Replacements in a minibinder against the ribonuclease VapC

The starting design is a helical, 65-residue minibinder modelled against a largely helical patch of the bacterial ribonuclease VapC.

Target sequence: MILLDTDVVSAMMAPTPPKSVIDWLNRQDTVALYLSTITMAEIGYGLWVLPDGKRRRYLAERFDRFVADGFEQRVLDFDRRAAMLYAEVMGERRAMGRPLAVLDDQIASIARAHRLSVATRNVRDFEHCGVDLVNPFESQGR

Starting binder sequence: MSEEKKRLIEELAKYYSKGDSFKEFFKKGGPPTIIEIMLMAFFGLTEEELEIFKEKAKEYLKKRE

Here is the predicted structure of the unmutated complex.
């Protein structure tokens, strides 16, 4: 059971996703993949800042369809339990001098609340958050 | 289906079939895979066009032997 970080989702949306990401995704069962509302917010804002026009609307529609068809009930909120874990995750990282960005702490807290691994390009960003990590961008694909 | 769409499907099939794990893609039955969902969502393939993609991808996989 794996929560996809925003950089993985962004790569999936590219015209030519990295070959390692395609290979990794092809080994996964679709029902084992999760998104967070944090990633939806980040992608949504990235689309918002594009020039208003047909391309922005096209990408927004395609992303909405991707979420609806691919994840249905597997889009996880930053809920009360994740909010409680947020303090512990950030506190532990600050104690070692490696504070998280707020959105990464929220993603890590969601994953920890649901006992999910996190798939990310930047495994170092999520080290010591109490979650298992996988990097789909590496060719040795675990 | 337009000629432009036919070329897109051919290019996608060639690109996606280069993956080391693509053989596993065809070994799974049942509901759509995440790759299929990506192709339909981000390239606008219909279910029929997706089947054409799969046939072309099988051809490229055989050529790689």
């Amino acid at each position: 059971m794996i929560l996809l970080d925003t950089d993985v989702v962004s790569a999936m949306m590219a015209p030519t996703p990295p070959k390692s990401v395609i290979d990794w995704l092809n080994r996964q069962d679709t029902v084992a993949l999760y998104l967070s509302t944090i990633t939806m917010a980040e992608i949504g804002y990235g689309l918002w800042v594009l020039p208003d026009g047909k391309r922005r609307r096209y990408l927004a529609e395609r992303f909405d369809r991707f979420v609806a068809d691919g994840f249905e009930q597997r889009v996880l909120d930053f809920d009360r339990r994740a909010a409680m874990l947020y303090a512990e995750v950030m506190g532990e990282r600050r104690a070692m001098g490696r504070p998280l960005a707020v959105l990464d702490d929220q993603i890590a807290s969601i994953a920890r609340a649901h006992r999910l691994s996190v798939a990310t390009r930047n495994v170092r960003d999520f080290e010591h958050c109490g979650v298992d990590l996988v990097n789909p961008f590496e060719s040795q694909g675990r | 289906m337009s000629e432009e769409k036919k070329r897109l499907i051919e290019e996608l099939a060639k690109y996606y079939s280069k993956g080391d794990s693509f053989k596993e893609f065809f070994k799974k039955g049942g509901p759509p895979t995440i790759i299929e969902i990506m192709l339909m969502a981000f390239f606008g393939l219909t279910e029929e066009e997706l089947e054409i993609f799969k046939e072309k991808a099988k051809e490229y996989l055989k050529k790689r032997e």

All structures and binding outcomes here are computational predictions, not measurements, and would need experimental confirmation.

Binder helix 3 supplies most of the hydrophobic contact. Its I34, I35, I37, M38, A41, F42 and F43 cover a target surface that includes M12, M13, P15, I22, L25 and F66. From binder helix 1, Y15 and Y16 rest against target I22. The polar side of the interface lies around target D23 and N26, which form hydrogen bonds with binder loop residues D20, S21 and K28. Each mutant is made from the baseline, meaning the best design so far, and compared with it.

1. D20R/F42Y/G44Q changes binder D20, whose backbone hydrogen-bonds to target D23; F42, which sits against target M12, M13, R62 and F66; and G44, which grazes target R62. With the baseline as the point of comparison, the predicted outcome is a large loss. The mutant has no reliable modelled pose, so its contacts are unknown. A tyrosine hydroxyl may be unwelcome among the nonpolar neighbours of position 42, but any of the replacements could be responsible.

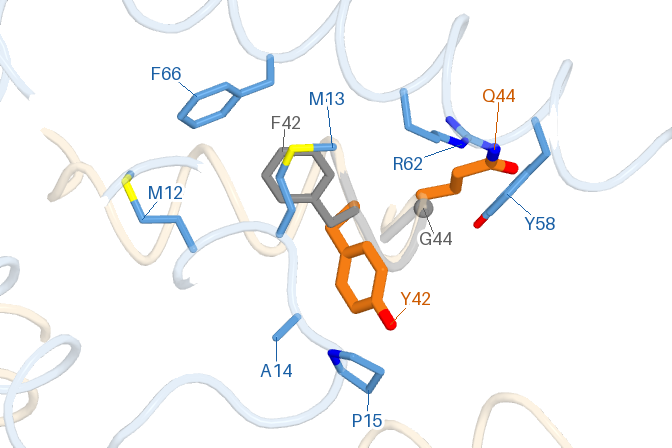
F42Y and G44Q laid onto the earlier pose near target M12, M13, R62 and F66, with old side chains gray, new ones orange and target residues blue. Only one of the repeated predictions is pictured each time, with dashes for its possible hydrogen bonds; the discussion ignores those that don't recur across predictions.

2. I35K/A41W/F42W alters binder helix 3, where I35 touches target I22, L25 and N26, A41 touches target F66, and F42 covers the patch around target M12. Predicted binding is greatly diminished. No dependable binding mode emerges. Adding a charge and two bulky rings to a fitted hydrophobic face plausibly disrupts it, though the effects cannot be separated.

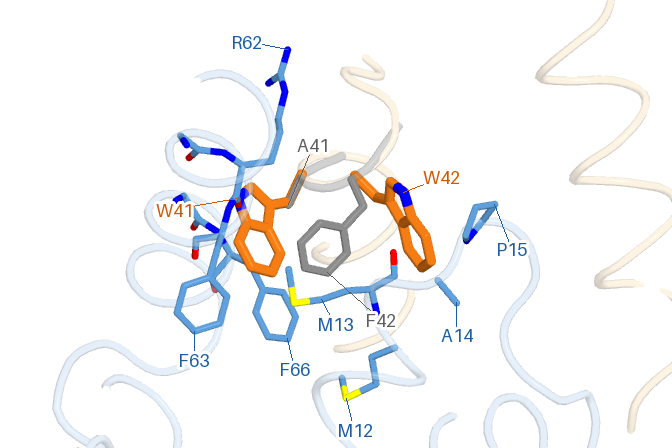
F42W and A41W laid onto the earlier pose near target M12, M13, R62 and F66.

3. G19S gives a side chain to a binder loop glycine that only brushes target K19 and D23. When it is introduced, computed binding holds steady, and the baseline stays. S19 hydrogen-bonds to target D23, as does the backbone of binder S21, while binder K28 loses its bond to the backbone of target N26. Exposed hydrogen bonds compete with water, which may be why the exchange brings so little.

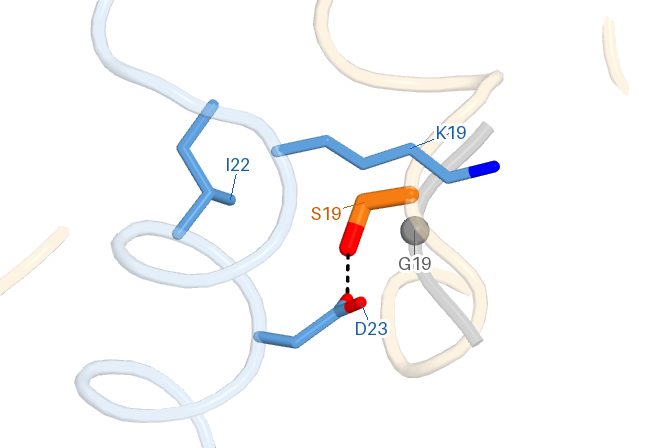
G19S beside target K19, I22 and D23.

4. K18E/F22M/I35V replaces binder K18, in marginal contact with target K19; F22, in marginal contact with target N26; and I35, which lies against target I22, L25 and N26. The predicted affinity comes out ahead, and this mutant becomes the baseline. E18 now rests against target K19 and forms a salt bridge with it. M22 makes no lasting target contact, and V35 keeps target L25 and N26 but gives up I22. Turning a like-charge pair into an attractive one is an appealing explanation, although this mutant does not isolate it.

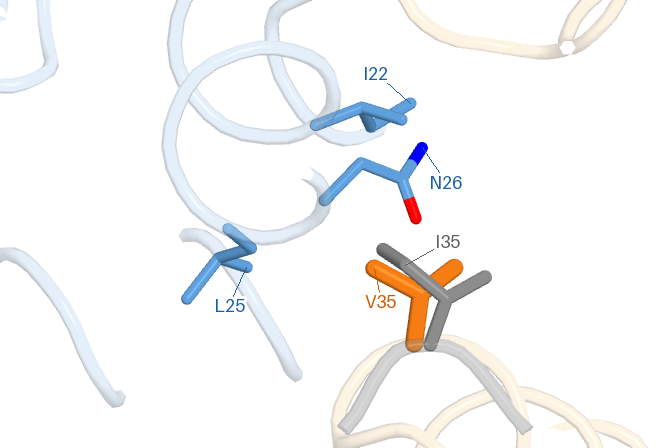
I35V beside target I22, L25 and N26.

5. F43L removes the binder ring that rests on target P15. The computed result is a large loss against the new baseline. L43 leaves P15 and only skims target Y58. Binder helix 1 also rearranges its contacts: Y15 loses target I22, and its hydrogen bond to the backbone of target P17 passes to binder Y16. Aromatic rings pair well with proline, and this one may help position the whole binder.

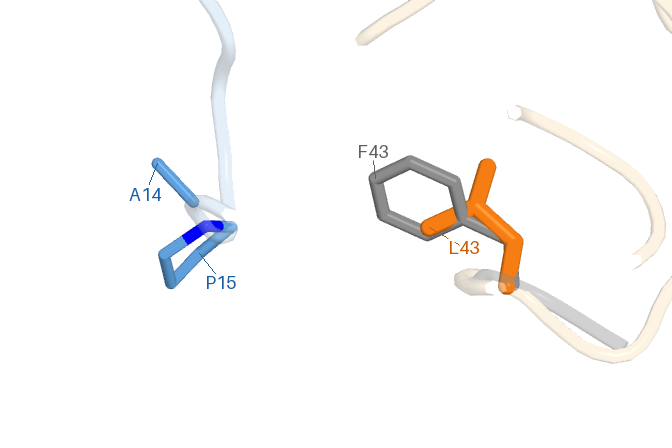
F43L beside target A14 and P15.

6. F26L changes a residue in binder helix 2 that has no persistent contact with the target. Modelled binding is greatly enhanced, and the replacement is carried forward. L26 makes no persistent contact either, but binder D20 and E24 gain salt bridges to target R27, and binder Y15 now lies against target P17. The effect is presumably indirect, with the smaller side chain perhaps letting helix 2 and the preceding loop settle into a better position.

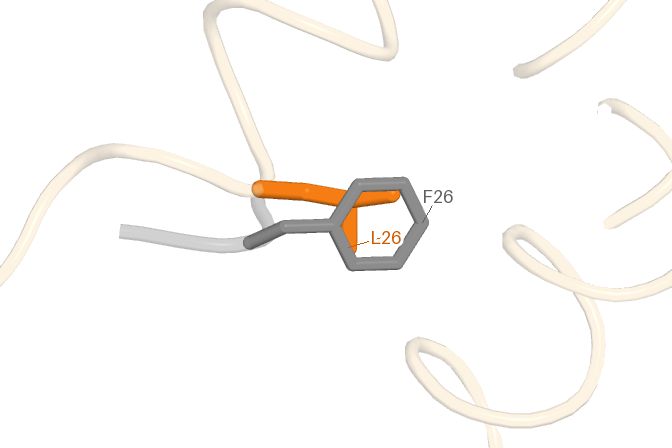
F26L, with no target residue close enough to be drawn.

7. M38I puts a branched side chain where binder M38 meets target M12, L25 and F66. With it in the baseline, predicted binding declines. I38 keeps M12 and F66 but no longer reaches L25, and binder I34 loses its packing against target T30. The longer, more flexible methionine probably spans this surface better.

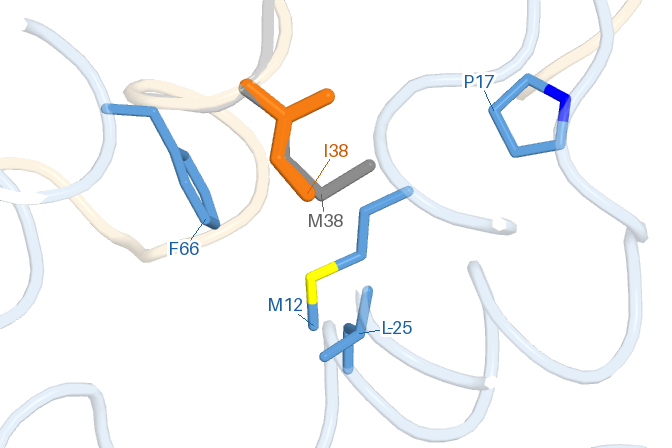
M38I among target M12, P17, L25 and F66.

8. D20K/F25S/M38Y replaces binder D20, now paired with target R27; F25, which leans on target N26; and M38, on target M12, L25 and F66. The computed affinity comes out far behind. The mutant cannot be placed on the target with confidence. Lysine could repel R27, serine offers little packing surface, and tyrosine may be too bulky for the methionine's site, so there are several suspects.

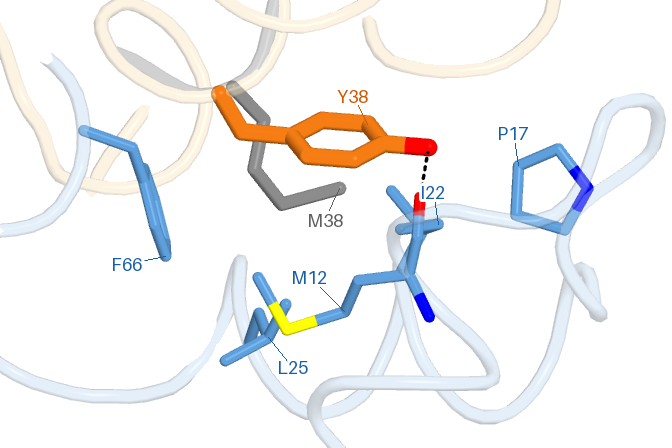
M38Y among target M12, I22, L25 and F66.

9. G19A adds a methyl group to the binder glycine, which in this baseline just grazes target D23. The predicted outcome is a wash, so glycine stays. A19 makes contact with target K19 and I22, but binder D20 and E24 lose their salt bridges to target R27, and binder I34 loses target M12. The local gain seems to be offset elsewhere.

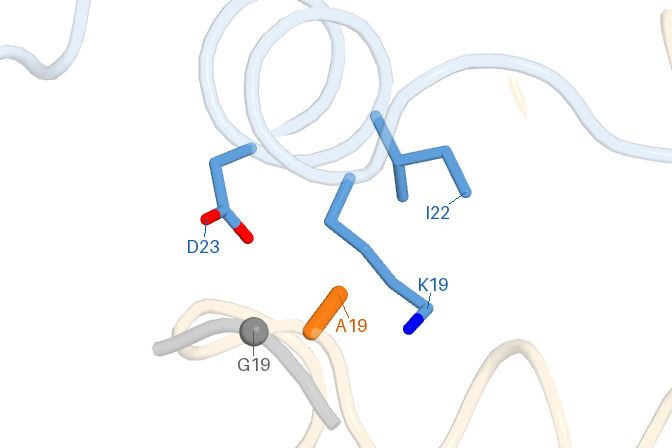
G19A beside target K19, I22 and D23.

10. K63E reverses a charge in binder helix 4, at a position with no regular target contact. Computed binding is essentially unaffected, and the baseline is kept. E63 finds no partner on the target either, so the charge here probably matters little to the interface.

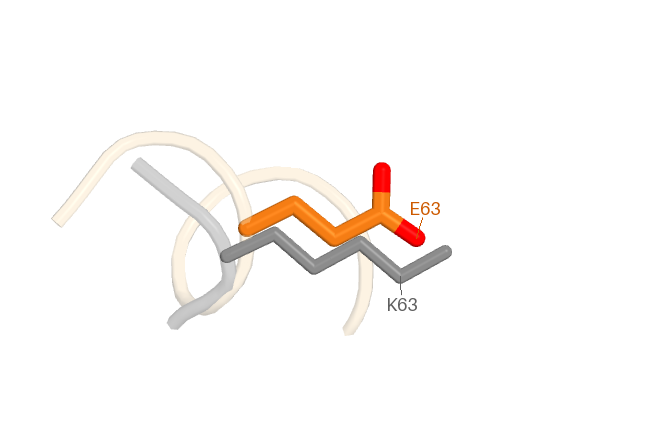
K63E, with no target residue near enough to show.

11. G19N/V35A/A41R changes binder G19, next to target D23; V35, against target L25 and N26; and A41, which touches target F66 and hydrogen-bonds through its backbone to target R62. When these are introduced, predicted binding declines sharply. There is no trustworthy pose to inspect. Alanine may leave a gap at position 35, and arginine would bring bulk and positive charge close to R62, but neither is tested alone.

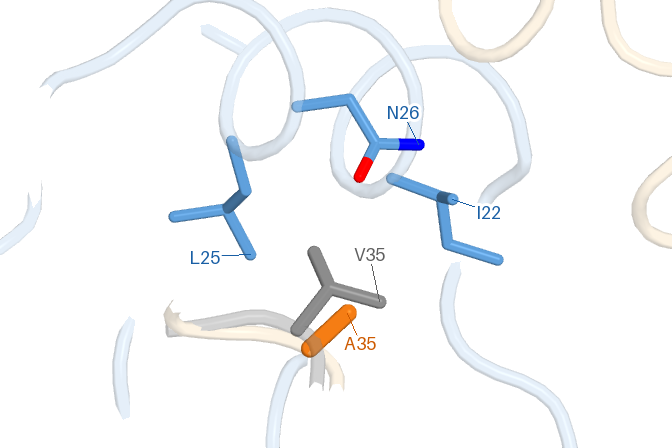
V35A laid onto the earlier pose beside target I22, L25 and N26.

12. Y15W/I37K/F42I replaces binder Y15, which touches target T16, P17, K19 and I22 and hydrogen-bonds to the P17 backbone; I37, on target F66, D69 and G70; and F42, on target M12, M13, R62 and F66. The modelled affinity falls far behind the baseline, and the binding mode is uncertain. Tryptophan lacks the tyrosine hydroxyl, lysine puts a charge by F66, and isoleucine is shorter than phenylalanine. Any of these could contribute.

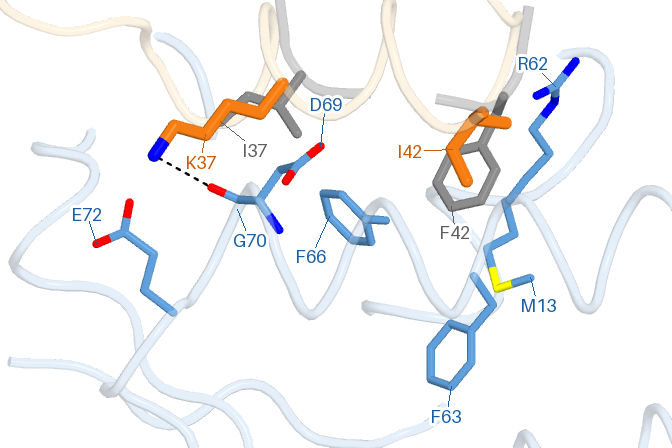
F42I and I37K near target M13, R62, F66, D69 and G70.

13. E18D/G19Y/E24W alters the polar side, where binder E18 pairs with target K19, G19 brushes target D23, and E24 pairs with target R27. The predicted outcome is a large loss. D18 keeps the salt bridge but not the packing against K19, which Y19 now touches, and W24 has no stable target contact. Binder Y15 also loses its packing against target P17 and I22. The missing charge pair and crowding in the loop are both plausible causes.

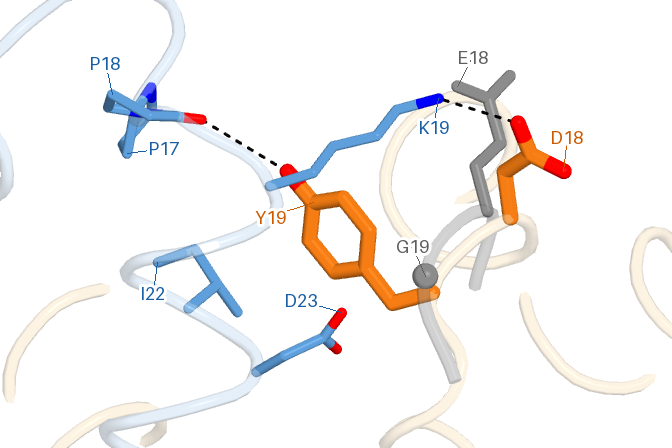
G19Y and E18D near target P17, K19, I22 and D23.

14. G19D/D20E/K56I changes binder G19, beside target D23; D20, which forms a salt bridge with target R27 and backbone hydrogen bonds to D23 and R27; and K56, which has no consistent target contact. Computed binding is greatly diminished. D19 presses a negative charge against target D23, E20 loses its hold on the target, and the bridge from binder E24 to R27 disappears. Repulsion may be displacing the loop, though the other replacements could share the blame.

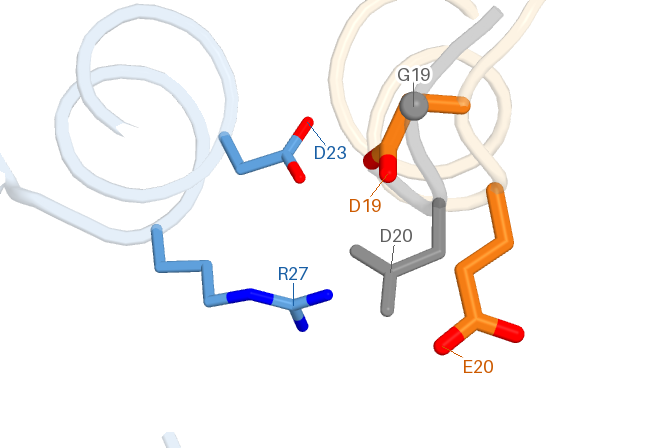
D20E and G19D beside target D23 and R27.

15. Y16I swaps out the binder tyrosine that rests on target I22. With this replacement, predicted binding drops steeply. I16 still touches I22, but binder Y15 loses its packing against target P17 and I22, and binder I34 loses target M12. New contacts from binder M38 and F43 to target P17 apparently do not compensate. The ring at position 16 may help support its neighbours.

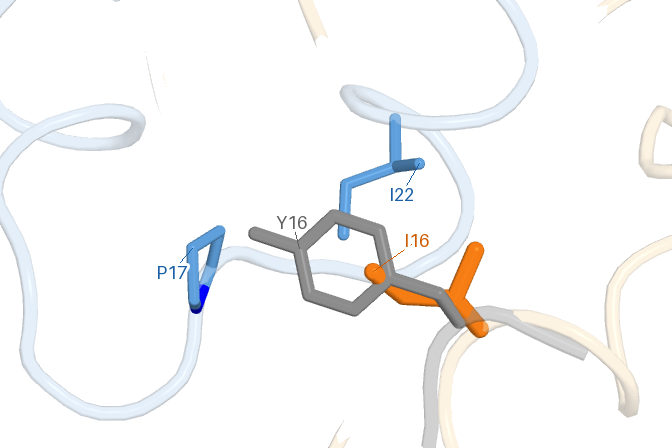
Y16I beside target P17 and I22.

16. E47P places a proline in binder helix 4, where E47 makes no sustained target contact. The expected affinity comes out even, and the baseline is unchanged. P47 also stays out of the interface. Proline is often tolerated near the start of a helix, which may apply here.

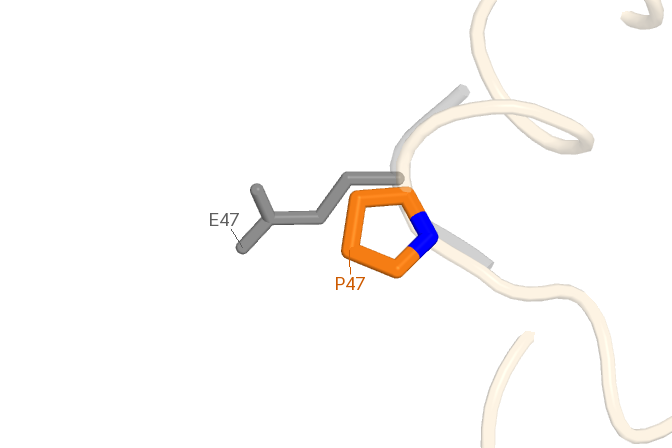
E47P, with no target residue within drawing range.

17. Y15N/V35I/F42L replaces binder Y15, on target T16, P17, K19 and I22; V35, on target L25 and N26; and F42, on target M12, M13, R62 and F66. Relative to the baseline, the computed outcome is a loss. N15 touches T16 and hydrogen-bonds to the backbone of target P15, I35 regains target I22, and L42 keeps its neighbours except R62. The salt bridges from binder E18 to target K19 and from binder D20 to target R27 are lost. Shrinking the aromatic residues probably costs useful surface, but their separate contributions are unknown.

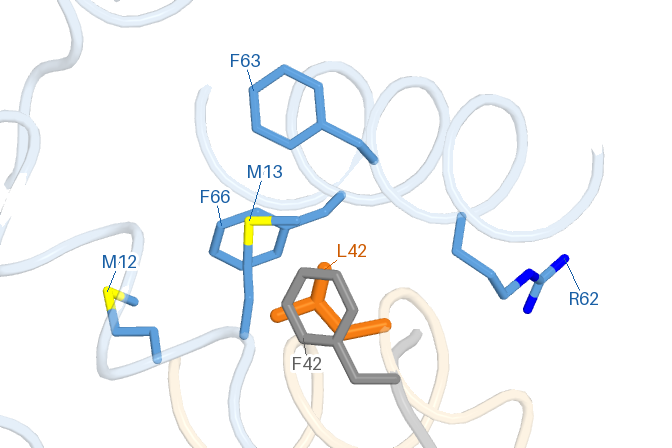
F42L among target M12, M13, R62, F63 and F66.

18. S21G removes the binder serine side chain that nestles against target D23 and N26 and hydrogen-bonds to both. When it is introduced, predicted binding declines greatly. G21 retains only a backbone bond to D23, binder E24 loses its bridge to target R27, and binder Y15 loses its packing against target P17. Serine probably anchors the loop, whereas glycine both removes those bonds and adds flexibility.

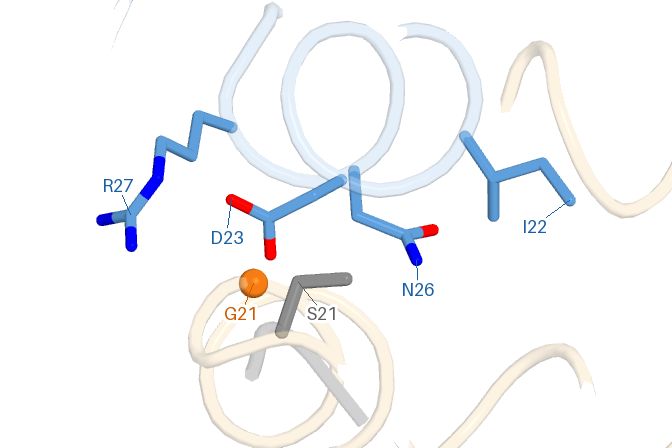
S21G near target I22, D23, N26 and R27.

The best design overall is the baseline set by mutant 6, which carries K18E/F22M/F26L/I35V. It is predicted to bind far better than the starting design, and its interface is modelled with confidence.

Final binder sequence: MSEEKKRLIEELAKYYSEGDSMKEFLKKGGPPTIVEIMLMAFFGLTEEELEIFKEKAKEYLKKRE

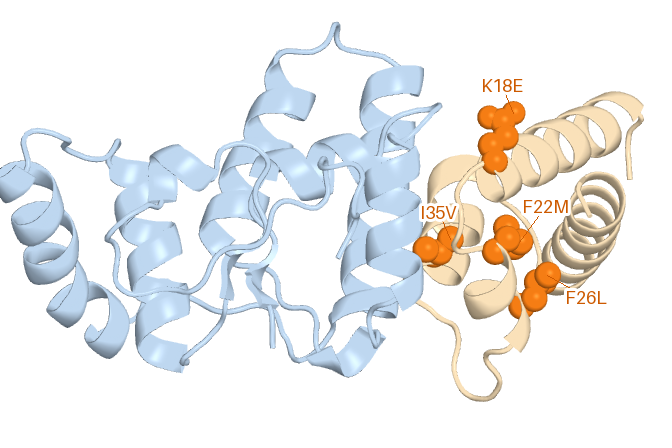
The whole final complex, with the target pale blue, the binder pale orange and side chains that differ from the start as orange spheres.

For this target, the predictions favor a hydrophobic helix face, binder I34, V35, I37, M38, A41 and F42, over target M12, L25 and F66. Single replacements support methionine over isoleucine at binder position 38, an aromatic F43 on target P15, an aromatic Y16 by target I22, and S21 bonded to target D23 and N26. The best model also has binder Y15 against target P17, E18 opposite target K19, and D20 and E24 opposite target R27, although none of these is tested alone. Away from the contact surface, leucine is strongly favored over phenylalanine at binder position 26.

Glycine, alanine and serine fare about equally at binder position 19, and E47P and K63E make little predicted difference. The changes to avoid, on this evidence, are trimming the anchoring side chains and, less certainly because they come in combinations, adding charge or bulk to the helix 3 face or pushing another acid against target D23.